The target is a DUF7083 domain-containing protein from Meloidogyne.

Target sequence: MATFTAEQFQQLMQVLGANANNSAAASLASALDSRIGKFYYEPEAGQTFEVWYKRYSNFFLEEGKSLDDSAKVRLLVGKIGESEYATFSNAVLPSTPDQLKFKDAVCKLKDLFGDKRSLFV

Starting binder sequence: SLSRAMKLKFARQWKAILILEELMEKGELTEEERKMFLRPMRQNPANVRVMKAVYEEVMRELQ

Modelled complex:
């Protein structure tokens, strides 16, 4: 006969902890944020979004696999420059960036910040 | 990416979830305890998903 007590329940709930300010998801996103470099669009120097994403995609697709889409999008848009964010934010209207799925945000950024030389061939 | 201390903390949290789920299935939680356990799981599913992933990573490293 197992005797499970209210005290044992409280101990398990203390281990589990609050899911508020020090959550596992926030901690993972913060750890990834520190390792991802910022993207600035300089196509003349070969700095397009696709080149940047190729360098950092593993942090989103592998190490950040357990993050949901909204957390991945927040991480992604936090790593682009101010002018790039303004361009991106305007381009997705009437949506806001936080309403996008991760793959759609990536695709949009590739379209906006790509190699412009062959855009209208 | 996460420190070892953080990984162990989140893995321990996942273990606590597994224990509480087993007790709930056995009918060993009161109705109030069941509500107290399930509420944060329903409010923060993203955290549960990450806790599970971290636990699985830690267990693989111990092989």

Every structure and outcome here is computed, and none has been confirmed by experiment.

## Round 1

The first parent, the design to beat, is the starting binder, and it receives S1E, N44L and V50S. Its S1 touches target A31 and hydrogen-bonds to target E63, N44 has no steady contact, and V50 nestles among target A24, A25, L28 and S66.

The variant probably binds far less strongly and is dropped. It has no reliable placement on the target. Glutamate may repel E63, and serine may leave a largely nonpolar patch poorly covered.

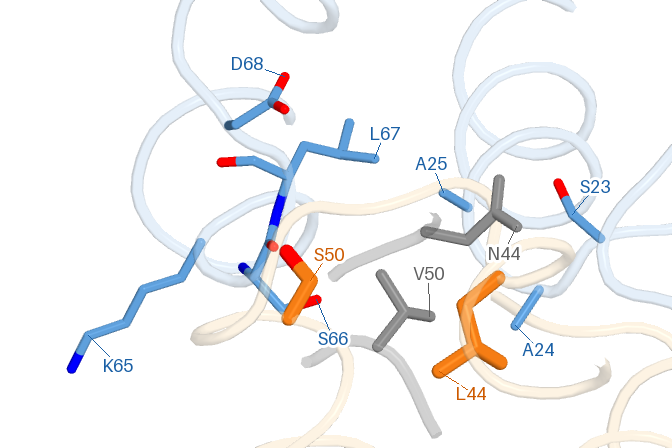
V50S and N44L on the parent's pose near target A24, A25 and S66, with old side chains gray, new ones orange and target residues blue. Throughout, dashed lines are the polar contacts of just the one model drawn; a bond that most other predictions lack is treated as absent in the text.

## Round 2

The swaps are I17Y, E33P and R49Q. Binder I17 rests on target L16 and E33 on target F9, while R49 touches target S66 and hydrogen-bonds to the backbone of K65 and S66.

The changes sharply decrease predicted affinity, so the parent stays. The complex is too uncertain to read. Proline could disrupt helix 2, tyrosine could crowd L16, and glutamine lacks arginine's reach.

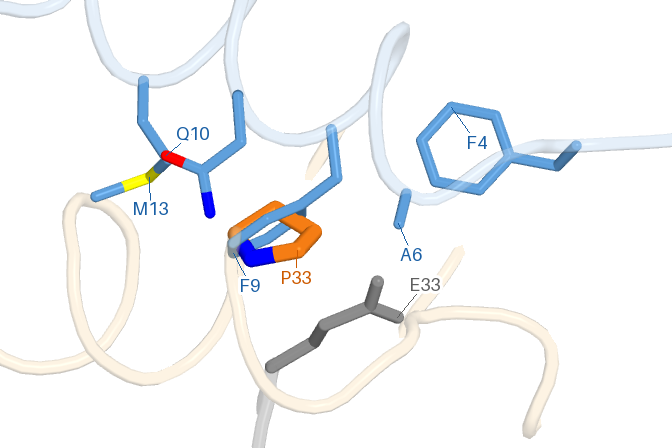
E33P, laid onto the parent's pose, with target A6, F9, Q10 and M13.

## Round 3

This round pairs L2M with A53T. Binder L2 lies against target S27 and L28, and A53 only grazes target S66.

The variant is predicted to be the weaker binder and is set aside. Both new residues keep the old contacts, but binder R49 loses its hydrogen bond to the target K65 backbone. That may contribute, though neither swap is an obvious cause.

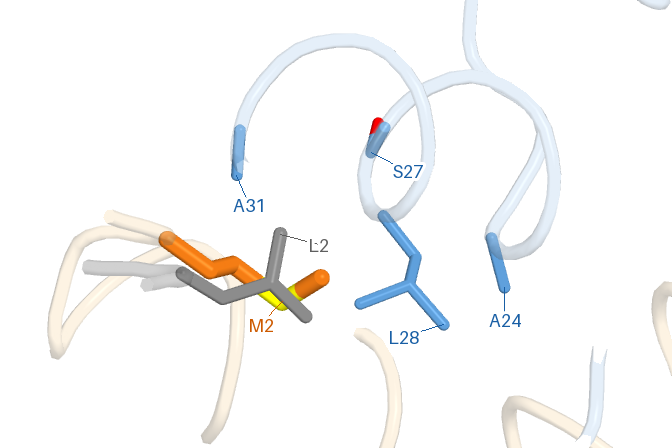
L2M beside target A24, S27, L28 and A31.

## Round 4

L20M and L23S both fall in helix 1. Binder L20 covers target F9 and L12, and L23 meets target F4.

In predicted binding, the pair is a large step backward, and the parent stands. No dependable pose emerges. Serine removes much of the greasy surface facing F4, and flexible methionine may fit less snugly than leucine.

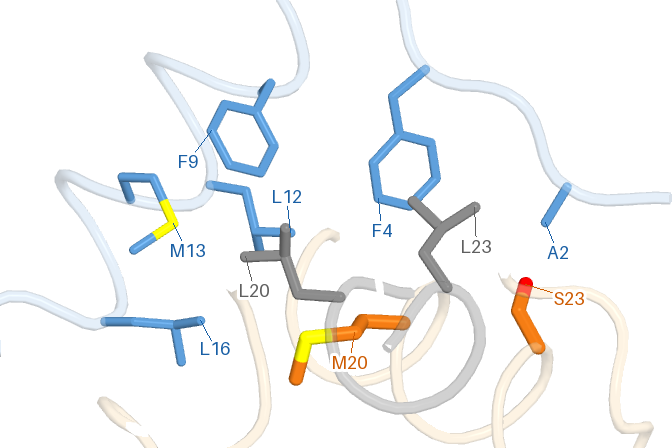
L20M and L23S with target F4, F9 and L12.

## Round 5

The swaps are N47V and R49W, in helix 2. Binder N47 hydrogen-bonds to target S23 and the A25 backbone, and R49 to the backbone of target K65 and S66.

Modelled affinity goes down steeply, and neither swap is kept. The binder's position becomes uncertain. Valine's side chain cannot hydrogen-bond and tryptophan is a rigid, limited donor, so both probably suit these polar groups badly.

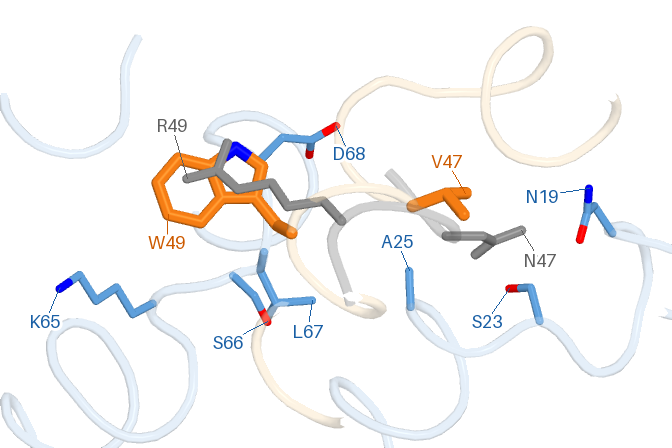
R49W and N47V, laid onto the parent's pose, near target S23, A25, K65 and S66.

## Round 6

P40R and Q43E replace two residues of binder helix 2 that have no steady contact with the target.

Predicted affinity increases, and this variant becomes the parent. Binder R40 lies across target M13, L16 and N19 and hydrogen-bonds to the backbone of M13 and G17, while its own backbone bonds to N19. E43 merely brushes N19. Binder N47 trades its bond to target S23 for contact with A24. The new coverage at position 40 is the likeliest source of the gain, and removing proline may also steady the helix, though Q43E could contribute.

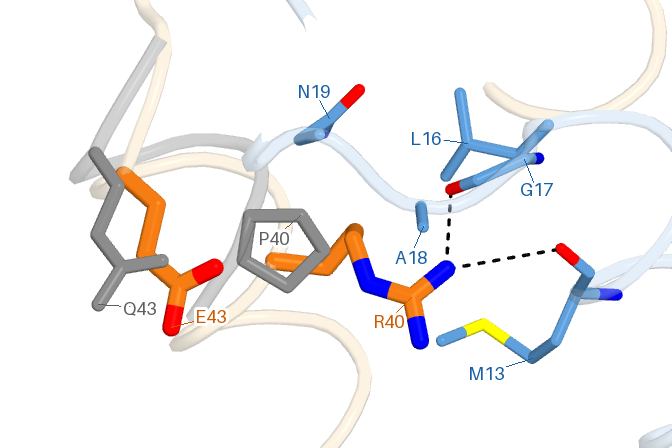
P40R and Q43E with target M13, L16, G17 and N19.

## Round 7

This round combines R40F and V50I. Binder R40 spans target M13, L16 and N19 and bonds to the nearby backbone. V50 sits among target A24, A25, L28 and S66.

The variant probably binds much less strongly and is discarded. Binder F40 keeps M13 and L16 but loses the hydrogen bonds, I50 touches the same residues as valine, and F10 loses target S23. Isoleucine's extra carbon may strain a close fit, but this round cannot separate the swaps.

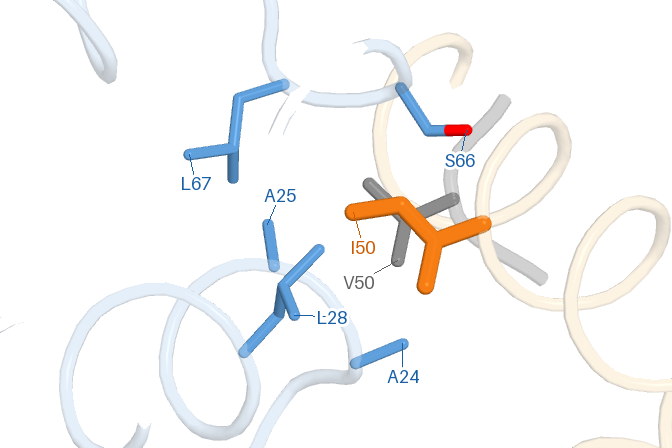
V50I among target A24, A25, L28 and S66.

## Round 8

The swaps are L2Q and V50A. Binder L2 and V50 both touch target L28, with L2 also meeting S27, and V50 meeting A24, A25 and S66.

The changes greatly reduce predicted affinity, leaving the parent in place. Binder Q2 retains only S27, and A50 only A24 and A25. Binder S1 also loses its bond to target E63, and binder R12 its contact with target V15. Uncovering hydrophobic L28 from both sides is a plausible cause.

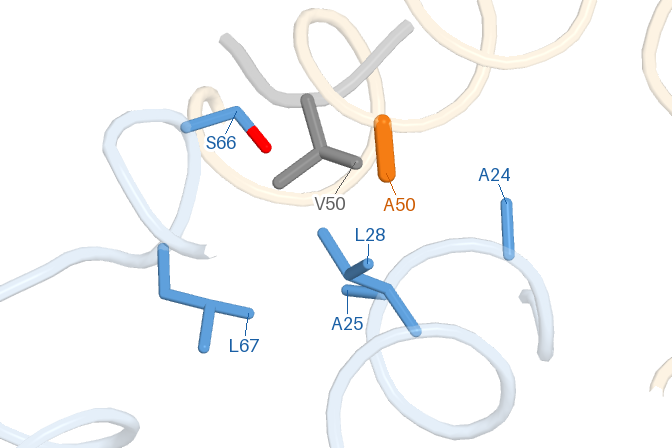
V50A with target A24, A25, L28 and S66.

## Round 9

R40H comes with A53L. Binder R40 contacts target M13, L16, G17 and N19, whereas A53 hardly reaches target S66.

This variant is modelled as by far the weaker binder and goes no further. Binder H40 touches only M13 and L16, L53 reaches target L32, and the pose shifts. Helix 1 picks up target A18 and N19, but binder S1, L2 and F10 lose target E63, L28 and S23, respectively. The bulkier leucine may be levering the binder out of place.

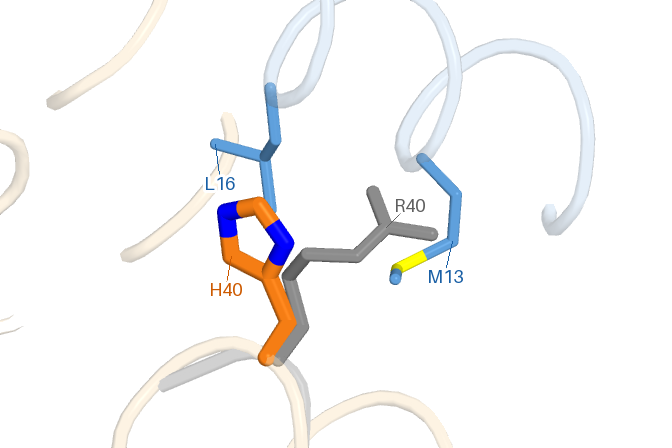
R40H near target M13 and L16, with the old binder laid onto the new pose.

## Round 10

The swaps are K35R and R40F. Binder K35 has no steady target contact, and R40 still provides packing and hydrogen bonds between target M13 and N19.

In predicted binding, the pair improves on the parent and replaces it. Binder R35 makes no steady contact either, while F40 rests on target M13 and L16. Binder A16 gains target L16, and N47 recovers its bond to target S23 while leaving A24.

An aromatic ring plausibly suits this nonpolar patch well enough to make arginine's hydrogen bonds dispensable. Since R40F also appears in round 7, V50I becomes the likelier cause of that loss, although an indirect benefit from K35R cannot be excluded.

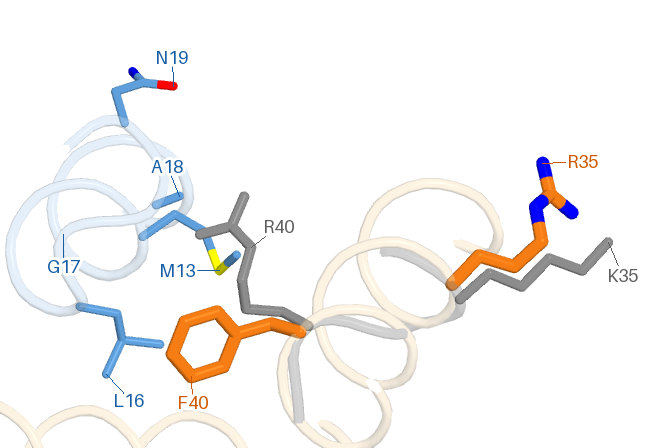
R40F and K35R, with target M13, L16 and N19.

## Round 11

This round tests L29F and A46G. Binder L29, in the loop between the helices, touches target F4, and A46 skims target A25 and D68.

Predicted affinity holds about steady, so the parent is retained. Binder F29 reaches both F4 and F9 of the target, and G46 remains peripheral. Binder E28 gains target F4, but S1 loses its bond to target E63. The loop seems to tolerate a larger hydrophobic residue, with any gain perhaps offset elsewhere.

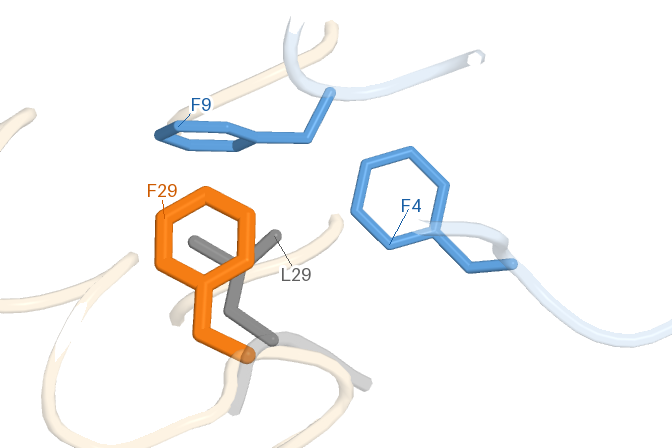
L29F beside target F4 and F9.

## Round 12

The swaps are Q13I and V50F. Binder Q13 lies against target V15 and L16 and hydrogen-bonds to their backbone. V50 occupies its site by target A24, A25, L28 and S66.

Computed affinity falls heavily, and the variant is dropped. It finds no well-defined pose. Isoleucine cannot replace glutamine's hydrogen bonds, and phenylalanine is probably too large for a site where even isoleucine is suspect.

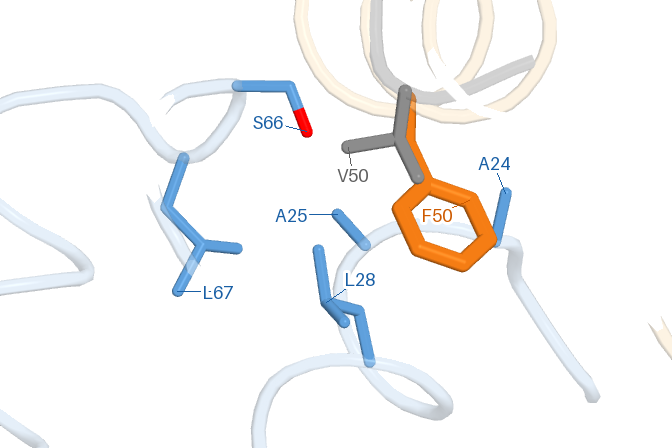
V50F, laid onto the parent's pose, among target A24, A25, L28 and S66.

## Round 13

S1N, L2Y and E28D are made together. Binder S1 hydrogen-bonds to target E63, L2 contacts target S27 and L28, and E28 is only just in reach of target F4.

The variant probably binds far less strongly, and the parent stays. Binder N1 bonds to target R35 instead, Y2 keeps leucine's contacts and adds a bond to the target L28 backbone, and D28 remains marginal. Meanwhile, binder F10 loses target S27, N47 exchanges its bond to target S23 for contact with A24, and R49 loses target K65. The remodelled N-terminus may gain its bonds at the expense of neighbouring contacts.

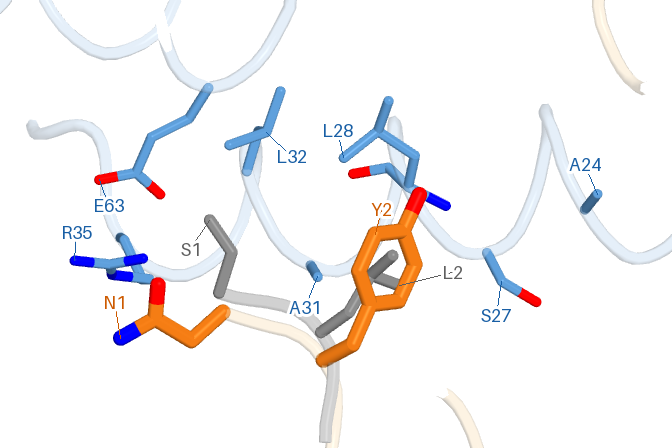
L2Y and S1N with target S27, L28, R35 and E63.

## Round 14

The swaps are F10W and E33D. Binder F10 lies over target S23, A24 and S27, and E33 leans on target F9.

The changes cut predicted affinity severely and are not carried forward. No trustworthy arrangement of the chains results. Tryptophan may overfill the space at position 10, while aspartate is shorter than glutamate and less favourable in a helix.

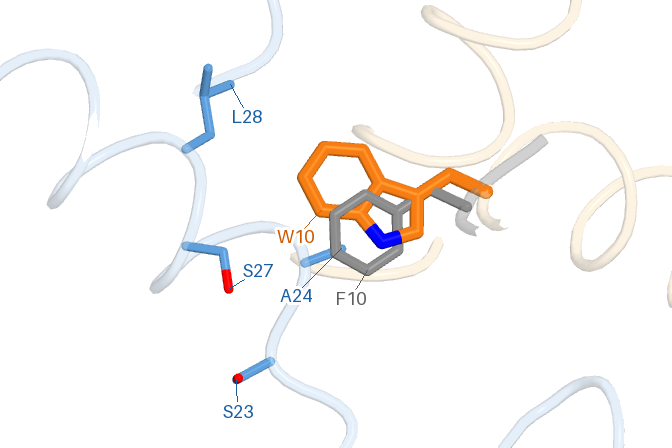
F10W near target S23, A24 and S27.

## Round 15

This round brings K15L in helix 1, with P45K and V48I in helix 2. None of the original binder residues touches the target steadily.

The variant is predicted to be the stronger binder and becomes the parent. The new residues make no steady target contact either, so contacts do not explain the gain. All three swaps generally favour helix formation and might stabilise the binder's fold.

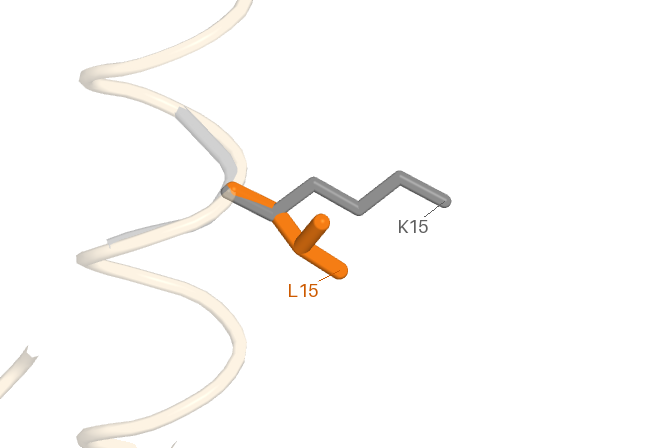
K15L, with no target residue close enough to be drawn.

## Round 16

The swaps are A16Y and N47I. Binder A16 sits against target V15 and L16, and N47 hydrogen-bonds to target S23 and the A25 backbone.

In modelled binding, this is a major step backward, so the parent remains. The docking is unresolved. Tyrosine may not fit where alanine did, and isoleucine, like valine in round 5, removes the polar side chain at position 47.

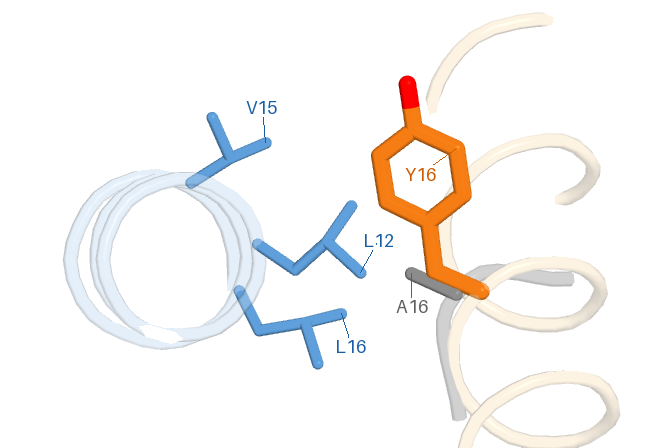
A16Y beside target L12, V15 and L16.

## Round 17

M6E is paired with R49K. Binder M6 lightly touches target N22 and S27. R49 rests on target S66 and hydrogen-bonds to the backbone of K65, S66 and L67.

Predicted affinity goes down sharply, and the pair is rejected. Binder E6 still grazes S27, and K49 keeps the contact with S66 but none of the hydrogen bonds. Positive charge alone seems insufficient: arginine's broad guanidinium group can probably engage neighbouring carbonyls in a way lysine cannot. M6E may share the blame.

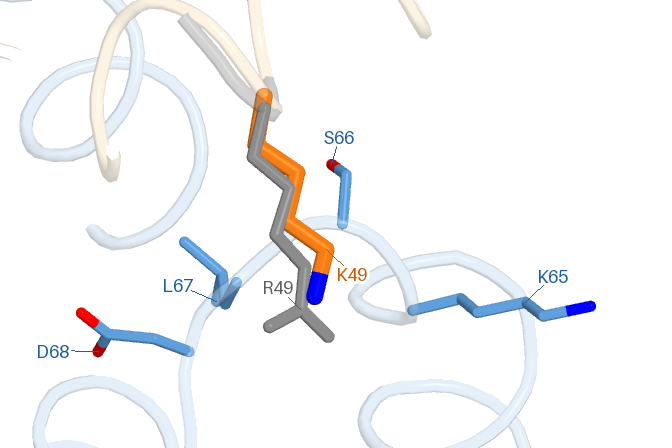
R49K with target K65, S66, L67 and D68.

## Round 18

The swaps are L2Q, L29R and N47L. Binder L2 covers target S27 and L28, L29 covers target F4 and F9, and N47 bonds to target S23 and the A25 backbone.

Expected affinity drops a long way, and the parent is kept. The variant cannot be placed with any certainty. The swaps put polar groups against hydrophobic surfaces and a hydrophobic group against hydrogen-bonding partners, and any of these mismatches could be costly.

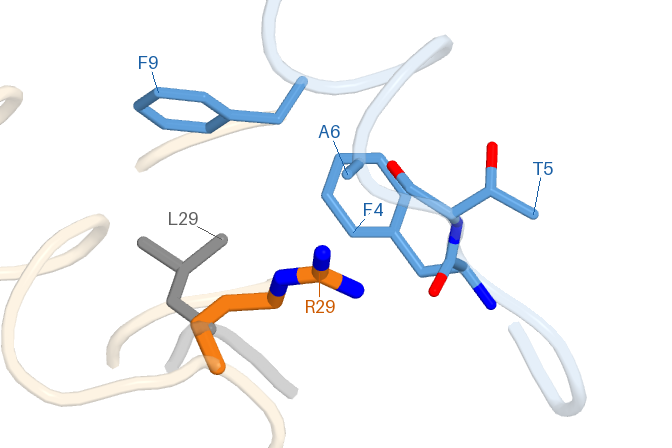
L29R, laid onto the parent's pose, near target F4 and F9.

## The resulting design

The best design is the round 15 variant, which carries K15L, K35R, P40F, Q43E, P45K and V48I relative to the start. It is predicted to bind far more strongly than the starting binder, and its interface is modelled with confidence.

Final binder sequence: SLSRAMKLKFARQWLAILILEELMEKGELTEEERRMFLRFMRENKANIRVMKAVYEEVMRELQ

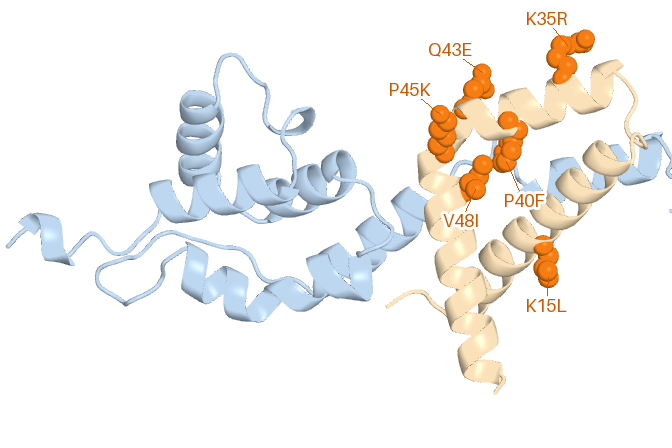
The final complex, with the target pale blue, the binder pale orange and side chains that differ from the start as orange spheres.

## What the target wants

Every round changes several residues, so preferences at single positions are inferences.

The predictions favour hydrophobic cover over target F4, F9, L12, M13, V15 and L16. Binder A16, I17, I19, L20, L23, L29, M36 and F40 provide it, helped by E33 against target F9. Position 40 does best with phenylalanine, and position 29 appears to accept leucine or phenylalanine.

Around target A24 to L28, size seems critical, and the predictions favour binder L2, F10 and V50. Every variant with a smaller or larger residue at position 50 fares much worse.

The favoured polar residues are binder Q13 for the target V15 backbone, N47 for target S23 and the A25 backbone, and R49 for the backbone of target K65 to L67. Binder S1 adds a bond to target E63, although round 11 loses it with no net cost.

The predictions argue against nonpolar replacements at binder positions 13 and 47, anything tried in place of R49, polar residues at 2, 23 and 29, and extra bulk at 10, 16 and 53. Away from the interface, they appear to favour residues that support the binder's helices.